# Side-chain changes in a minibinder against a Bifidobacterium longum regulator

The target was a DNA-binding transcriptional regulator with an XRE-family HTH domain, from Bifidobacterium longum.

Target sequence: MEDGNVKATLDMLAGLGLDVRVMRETPFLAVVENPAIPSRRVAVAVPDGDGPARAAMFETDPRTGRNRPHGDSAAVPRDDPWPTVAGMCRTWLAGLGALGDAAGLTRAELARRTGVAATRISEYARPRPGRADPANMTLRTARALARALGVTIDALYDTMAMRIPENGPTARQAGTSDPARRA

Starting binder: MSLIFDLEALAYFLVMSDKSPAERRRLIEEIIEHYRIAQEPSYPKEFREEAQRLLEEIERDGDPDRQEKKAIDFFERLIDYLLEEESASS

Folding the sequences together gives this model.
Amino acid sequence: MEDGNVKATLDMLAGLGLDVRVMRETPFLAVVENPAIPSRRVAVAVPDGDGPARAAMFETDPRTGRNRPHGDSAAVPRDDPWPTVAGMCRTWLAGLGALGDAAGLTRAELARRTGVAATRISEYARPRPGRADPANMTLRTARALARALGVTIDALYDTMAMRIPENGPTARQAGTSDPARRA
Amino acid sequence: MSLIFDLEALAYFLVMSDKSPAERRRLIEEIIEHYRIAQEPSYPKEFREEAQRLLEEIERDGDPDRQEKKAIDFFERLIDYLLEEESASS
């Protein structure tokens, strides 16, 4: 079984700024992390045979250091892994929402601590093309959010600016220019 | 550290029953061999010897459900040991 689409998915996630490590032996475990959210991981287990891979979101208990699954695992079609794996990463490892949840703060609590309007926080938590661009935050706003979330301004920005697209790397030979491809 | 997470994640995925008995045994072998659990000198002798016995039982092609349960119980005890060591080294 060729796992090129799984590898391409993981390579694209790494190119977007997530930390990816892979056990080189087959079958294996791939682990996707964001250093700004050290309590959270997405893991993908790839079987030897022709069956689907599986993925799950995990959370570290800070008291014990133990890791527990968050929600159910999902089957990952090895010929189209992006929707499942990237979808988990988008929810679990990216955006202001993931940072707030990992810090144990509701959006209302984050607004109260920072003085940032709750509607503005909601916009940052669900960015759209051309809206709520983190690069346009004032330094005052970035500093307030970073302090409330317990992260650096760089980690805040990198996580808020991370855009994990809906479509993955399977678009080939259709006239696509993929900037992640090597020269 | 990454070893603790990797053991927990692999044990979790091992419990998922969508894998064949052969795949489950191979995953257990891969974990023990990849992390060199039977050969790591910093681990207590009893953990190293138990890892080796698990590998030997898998080769005898015994009951895969029993082998899986033994492996998961072993991984849980190894994780507890490693977390205690991290705590003590602070």
């Amino acid at each position: 079984m060729e796992d090129g689409n799984v590898k391409a998915t993981l390579d694209m996630l790494a190119g977007l700024g997530l930390d990816v490590r892979v056990m080189r032996e087959t079958p294996f475990l791939a682990v996707v992390e964001n250093p700004a959210i050290p309590s959270r991981r997405v893991a993908v287990a790839v079987p030897d045979g022709d069956g689907p891979a599986r993925a799950a979101m995990f959370e570290t208990d800070p008291r014990t250091g133990r890791n527990r699954p968050h929600g159910d695992s999902a089957a990952v079609p090895r010929d189209d892994p992006w929707p499942t794996v990237a979808g988990m990463c988008r929810t679990w490892l990216a955006g202001l929402g993931a940072l707030g949840d990992a810090a144990g703060l509701t959006r209302a609590e984050l607004a109260r601590r920072t003085g940032v309007a709750a509607t503005r926080i909601s916009e940052y938590a669900r960015p759209r093309p051309g809206r709520a661009d983190p690069a346009n935050m004032t330094l005052r706003t970035a500093r307030a959010l970073a302090r409330a979330l317990g992260v650096t301004i760089d980690a805040l920005y990198d996580t808020m600016a991370m855009r994990i697209p809906e479509n993955g790397p399977t678009a080939r030979q259709a006239g696509t220019s993929d900037p992640a491809r090597r020269a | 550290m990454s070893l603790i997470f990797d053991l927990e994640a692999l044990a979790y995925f091992l419990v998922m029953s969508d894998k064949s008995p052969a795949e489950r045994r191979r995953l257990i072998e891969e974990i023990i061999e990849h992390y060199r659990i039977a050969q790591e000198p910093s681990y207590p002798k009893e953990f190293r010897e138990e890892a080796q016995r698990l590998l030997e039982e898998i080769e005898r092609d015994g009951d895969p459900d029993r082998q899986e349960k033994k492996a998961i119980d072993f991984f849980e005890r190894l994780i507890d040991y490693l977390l205690e060591e991290e705590s003590a080294s602070s």

All structures and binding effects described here were computed, and none were measured.

## 1. E23V

Against the starting design, E23V was predicted to be an affinity-reducing change. Binder E23, in helix 2, had hydrogen-bonded to the backbone of target G49, whereas valine only grazed target P47. A short hydrocarbon side chain cannot make that bond, which likely explained the loss. The starting design remained the current lead.

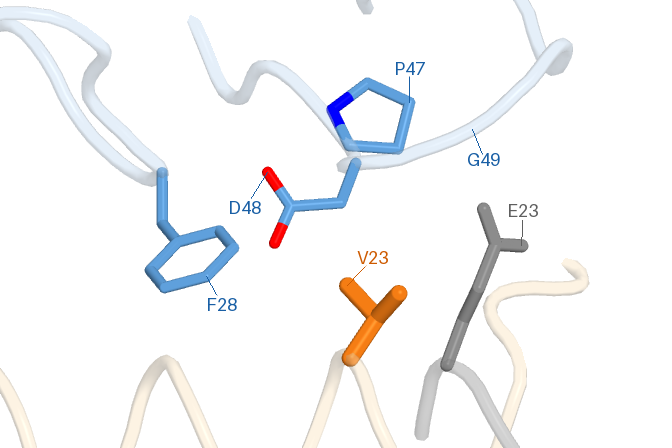
E23V near target P47, D48 and G49, with the old side chain gray, the new one orange and target residues blue. Dashes in these pictures mark polar contacts in a single prediction; the discussion ignores those that don't recur across predictions.

## 2. L27M

With L27M, predicted binding improved. Binder L27, in helix 2, had no consistent contact with the target, while methionine just reached target F28. Binder E23 also settled against target P47, and binder A9 lost touch with target L29. A longer, flexible side chain may have fitted better by the aromatic ring, though so light a contact explained little. This mutant became the current lead.

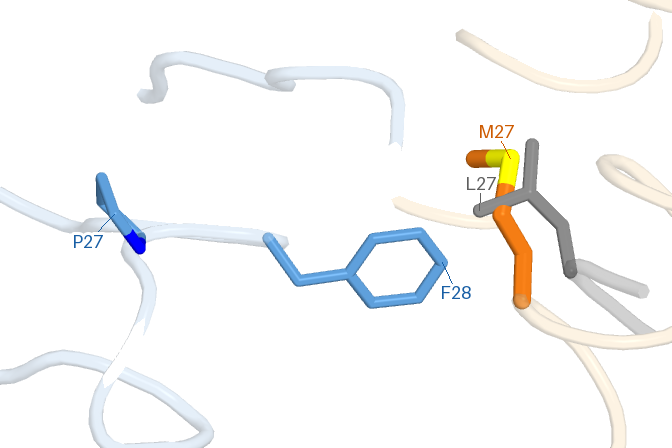
L27M with target P27 and F28.

## 3. A9H

A9H was predicted to leave the binder holding the target far less tightly. Binder A9, in helix 1, had rested against target F58, and with histidine the binder could not be placed reliably. The larger, polar ring probably did not fit where a methyl group had. The change was dropped.

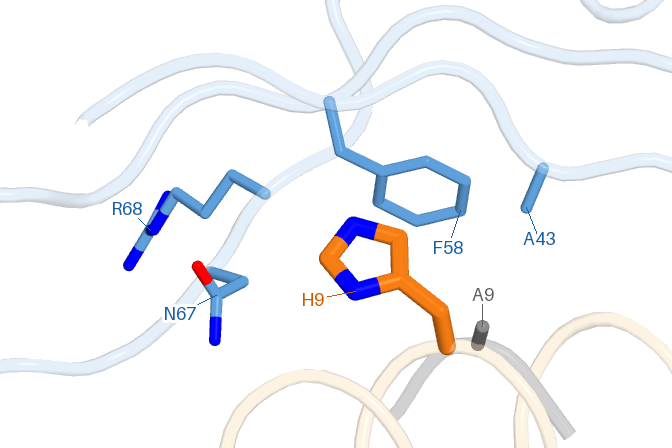
A9H laid onto the earlier design's pose, with target A43, F58, N67 and R68.

## 4. M16K

In the modelled complex, M16K was an affinity-neutral change. Binder M16, in the loop after helix 1, had only brushed target S73, and lysine brushed both S73 and R54. Binder E23 regained its hydrogen bond to the target G49 backbone. With such light contact, the added charge apparently mattered little. The current lead kept methionine.

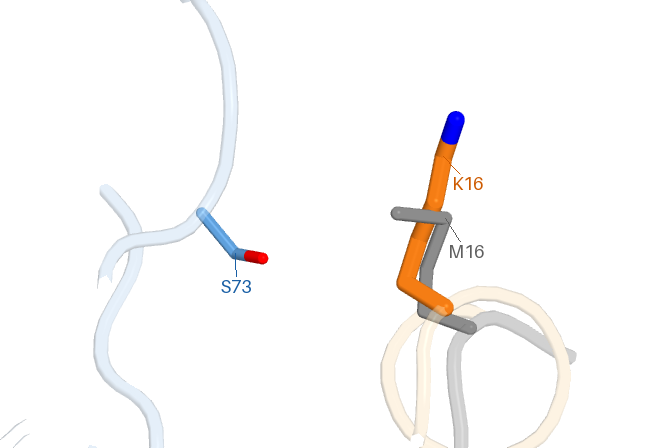
M16K beside target S73.

## 5. F13M

For F13M, computed binding worsened sharply. Binder F13, in helix 1, had spread across target A43, A45, R54, A55, A56 and F58, but methionine reached only A43 and A45. Binder E23 and E30 also lost contact with target P47 and F28, respectively. Being hydrophobic was apparently not enough, as this patch of strands seemed to need a broad, flat ring. Phenylalanine stayed.

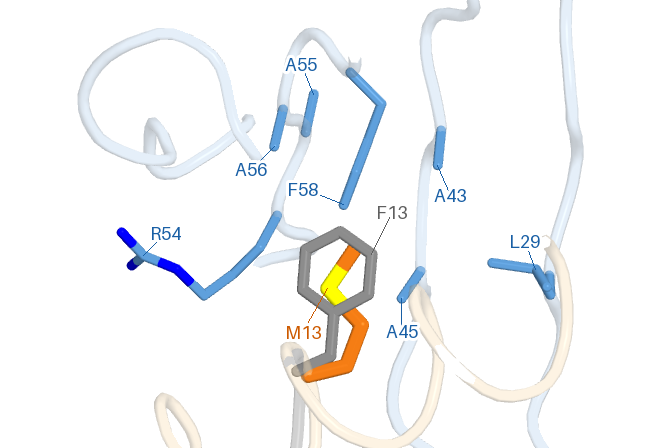
F13M among target L29, A43, A45, R54, A55, A56 and F58.

## 6. E23Q

E23Q left the binder with a tighter predicted hold on the target. Like the glutamate, binder Q23 lay against target P47, but it also hydrogen-bonded to the backbones of target D48 and D50. An amide can donate hydrogen bonds and brings no negative charge to this acidic loop. Valine's result also suggested that the site suited a long, polar side chain. The current lead now carried L27M and E23Q.

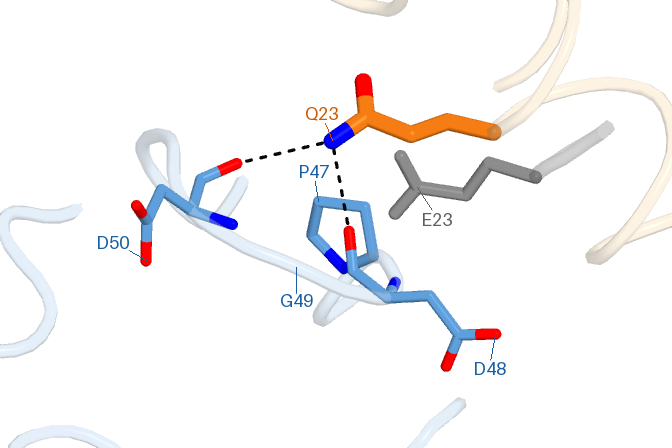
E23Q beside target P47, D48, G49 and D50.

## 7. F13Q

The F13Q mutant was predicted to have greatly reduced affinity. Binder F13 had covered the target patch formed by L29, A43, A45, R54, A55, A56 and F58, and glutamine gave no dependable binding arrangement. Like methionine it lacked the ring, and its polar tip was presumably a further liability on a largely nonpolar surface. It was discarded.

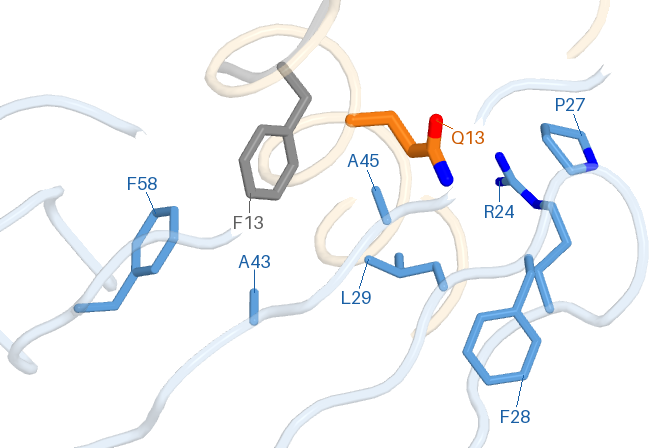
F13Q with nearby target residues, including F28, L29, A43, A45 and F58.

## 8. H34W

With H34W, modelled binding became much worse. Binder H34, in helix 2, had both leaned on target M23 and hydrogen-bonded to its backbone, whereas tryptophan lay against target R24.

Binder Y12 gained a hydrogen bond to the target G71 backbone, but the salt bridge from binder D6 to target R21 disappeared. Binder F13 also lost target L29, and binder Q23 lost target P47. The bulky indole probably could not reproduce histidine's fit and disturbed the wider interface. Histidine was retained.

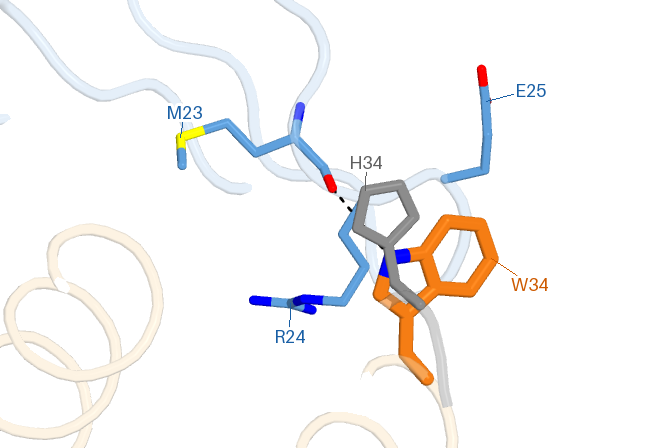
H34W beside target M23, R24 and E25.

## 9. F5T

F5T was expected to leave the binder attached far less tightly. Binder F5, in helix 1, had nestled among target V31, R41, A43, F58 and N67. With threonine, the binder adopted another pose, in which that residue only skimmed target M23. A small, polar side chain probably could not replace the ring as an anchor. The current lead was unchanged.

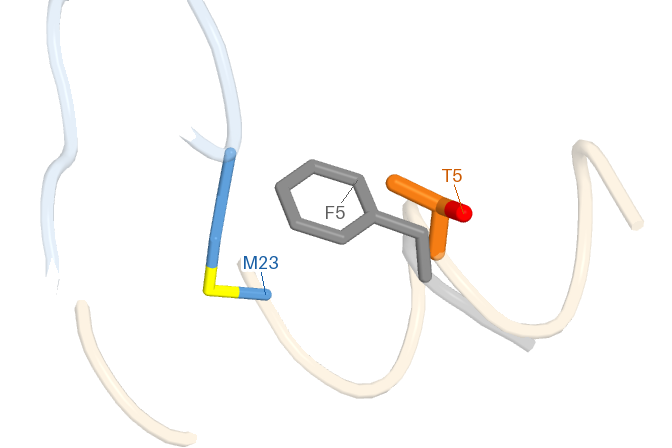
F5T near target M23, with the old binder laid onto the new pose.

## 10. R26F

R26F came out as affinity-neutral in the predictions. Binder R26, in helix 2, had lain against target D48 and formed a salt bridge with it, but also sat near the positive charge of target R24. Phenylalanine kept only the packing against D48, and binder H34 lost its hydrogen bond to the target M23 backbone. Relief of the repulsion may have offset the losses. The change was not kept.

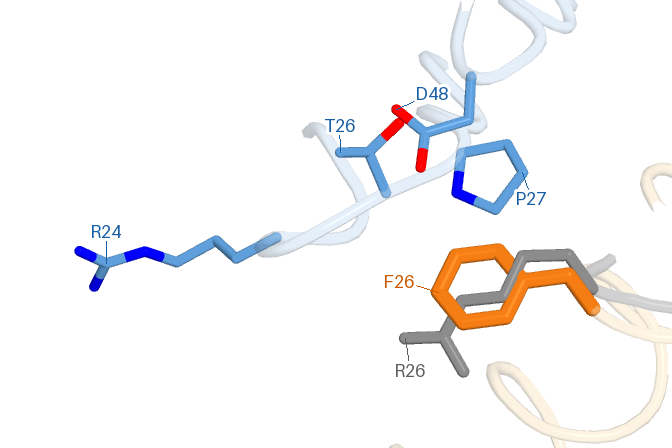
R26F with target R24, T26, P27 and D48.

## 11. E8A

For E8A, predicted binding fell steeply. Binder E8, in helix 1, had fitted against target R66 and N67, forming a salt bridge with R66 and hydrogen bonds to both the backbone and side chain of N67. Alanine could supply none of those polar bonds, and the modelled placement became uncertain. The carboxylate likely helped fix the helix in position, and glutamate stayed.

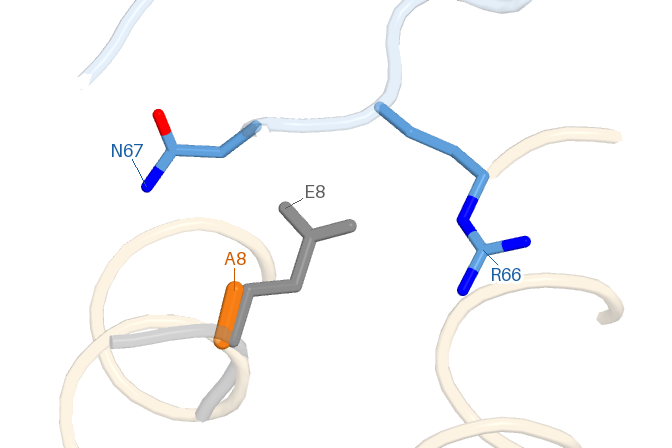
E8A beside target R66 and N67.

## 12. F5K

F5K left the binder with a far weaker computed grip. The contacts of binder F5 with target V31, R41, A43, F58 and N67 vanished, and the binder took a different pose in which lysine made no lasting contact. A positive charge near target R41 may have hurt, but uncharged threonine had also fared badly, so the missing ring was the likelier shared cause. Lysine was not adopted.

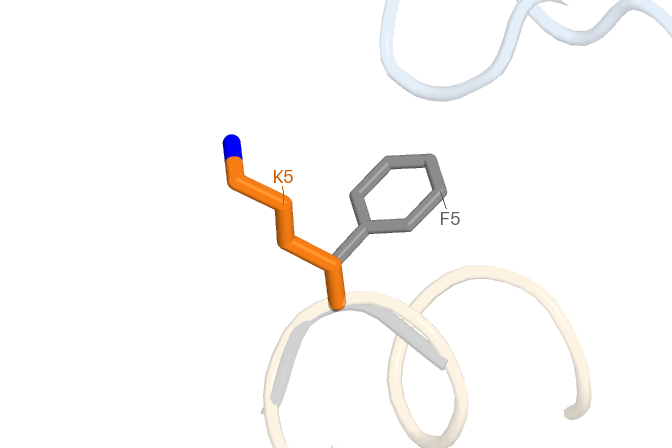
F5K with the old binder laid onto the new pose and no target residue close enough to draw.

## 13. I31L

I31L was predicted to be an affinity-neutral change. At this helix 2 position of the binder, isoleucine and leucine both sat against target M23. Binder K19 also picked up contact with target P47. The two similarly sized hydrophobic side chains seemed interchangeable here, and the current lead kept isoleucine.

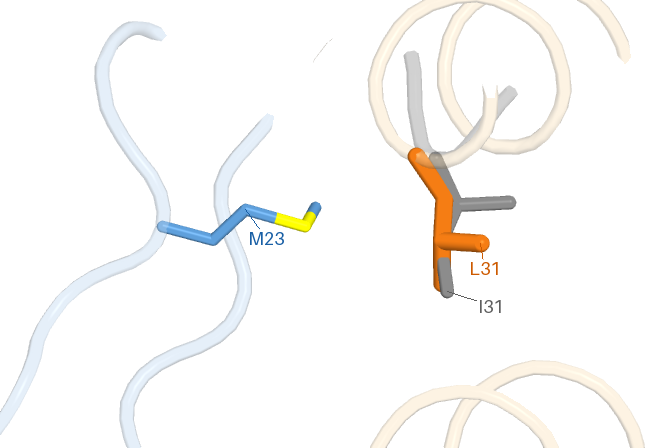
I31L next to target M23.

## 14. R26Y

With R26Y, computed binding held roughly steady. Tyrosine gave up binder R26's salt bridge to target D48 but stayed against that residue. It also replaced the like-charge encounter with target R24 by packing and a hydrogen bond, while binder Y12 lost contact with target A56. As with phenylalanine, gains and losses appeared to balance. Arginine stayed.

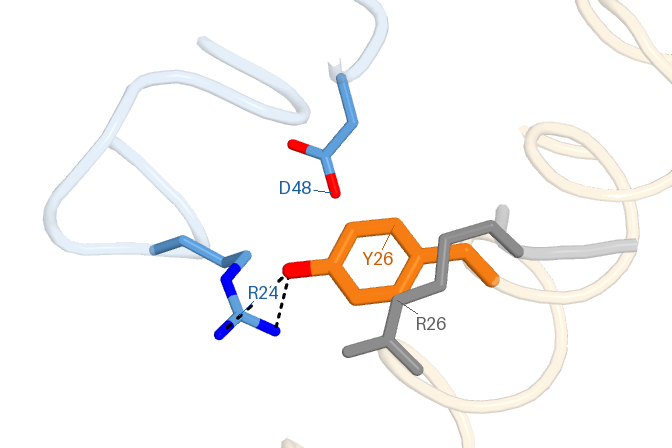
R26Y with target R24 and D48.

## 15. K19F

K19F was predicted to leave the binder holding the target more tightly. Binder K19, in the loop between helices 1 and 2, had placed a positive charge near target R54. Phenylalanine instead lay against target A45, P47 and R54, probably helping both by removing repulsion and by covering nonpolar surface.

The binder loop's other contacts shifted too. Binder S17 met target R54 and binder M16 made a backbone hydrogen bond to target S73, while M16's packing and binder D18's salt bridge with R54 were lost. K19F joined L27M and E23Q in the current lead.

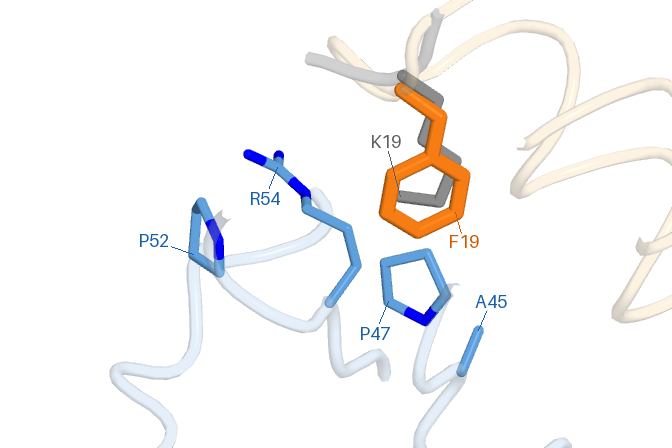
K19F among target A45, P47, P52 and R54.

## 16. A9H

Made on the updated lead, A9H was an affinity-reducing change in the prediction. Binder A9 had touched only target F58, while histidine reached target R41, F58 and N67 as the pose shifted. Binder F5 lost target A43 and F58 and met target M23. Binder D6 traded its salt bridge with target R21 for packing and a hydrogen bond with target T26.

Histidine thus gained contacts of its own but seemed to crowd F5 out of its site. Both A9H mutants pointed to limited room here, and alanine stayed.

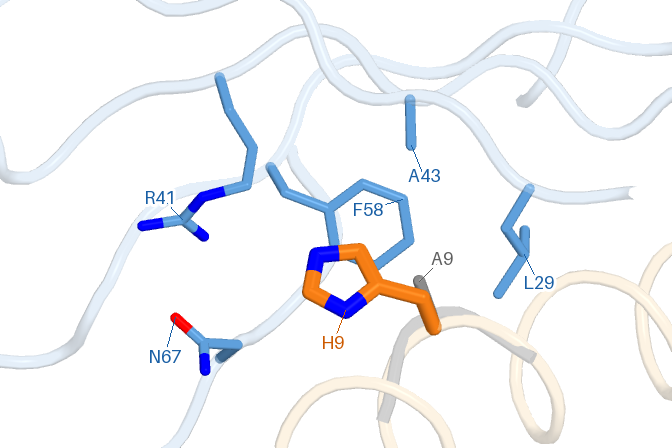
A9H among target L29, R41, A43, F58 and N67.

## 17. R26N

For R26N, predicted binding held about level. In the current lead, binder R26 rested against target D48 without a salt bridge, and the shorter asparagine scarcely reached it. Since aromatic and small polar replacements were all tolerated, this position probably contributed little overall. The change was not carried forward.

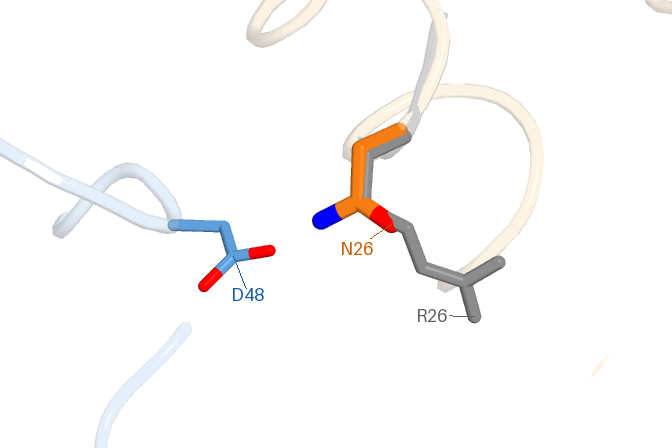
R26N beside target D48.

## 18. S17D

S17D was expected to leave the binder attached about as tightly as before. Binder S17, in the loop, had touched target R54, but aspartate made no persistent contact despite its complementary charge. Binder M16 regained contact with R54 and binder D18 its salt bridge, while binder F19 lost R54 and M16 lost its backbone hydrogen bond to target S73. The loop seemed to swap one set of contacts for a comparable one. Serine was kept.

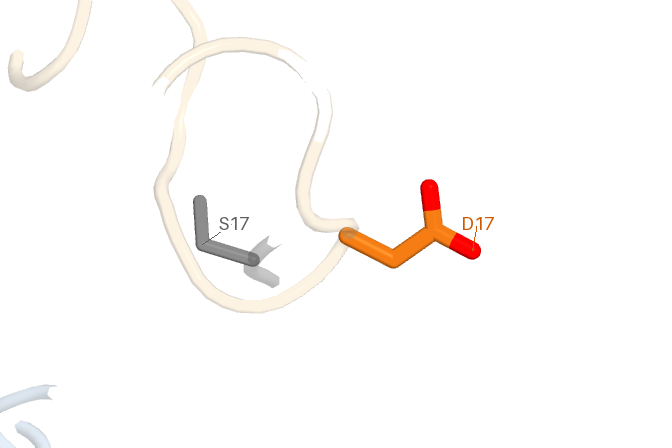
S17D with the old binder laid onto the new pose and no target residue close enough to draw.

## The final design

The best design combined K19F, E23Q and L27M. It was predicted to bind far better than the starting design, with a confidently modelled interface.

Final binder: MSLIFDLEALAYFLVMSDFSPAQRRRMIEEIIEHYRIAQEPSYPKEFREEAQRLLEEIERDGDPDRQEKKAIDFFERLIDYLLEEESASS

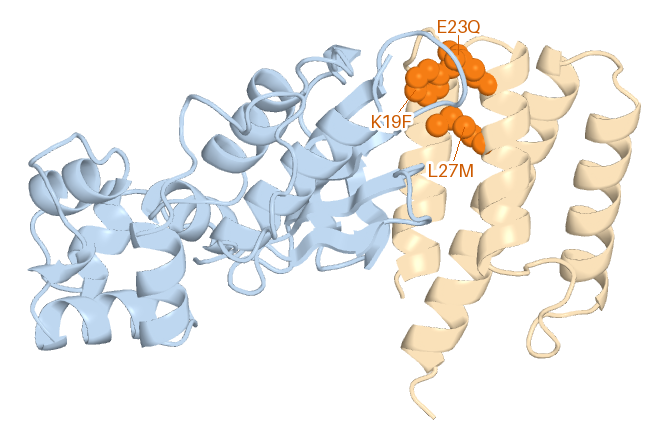
The final complex, with the target pale blue, the binder pale orange and the side chains that differ from the start as orange spheres.

## What this target wants from a binder

The predictions favored a helix 1 anchored on the target's strands by aromatic rings at binder F5 and F13, both beside target A43 and F58. Binder position 9 did better with small alanine, and position 8 with a glutamate bonding to target R66 and N67. Binder D6, Y12 and the helix 4 residues around target R66 also made contacts, but were never varied.

Around the anchors, the predictions favored phenylalanine at binder position 19 against target A45, P47 and R54, and a neutral amide at 23 for the target's D48 and D50 backbone. They also favored methionine at 27 near target F28, and histidine at 34 against target M23. Binder positions 16, 17, 26 and 31 tolerated the replacements tried.

The changes to avoid, going by the predictions, were removing either anchor ring or the E8 carboxylate, adding bulk at binder position 9 or 34, and putting a short hydrophobic side chain at 23.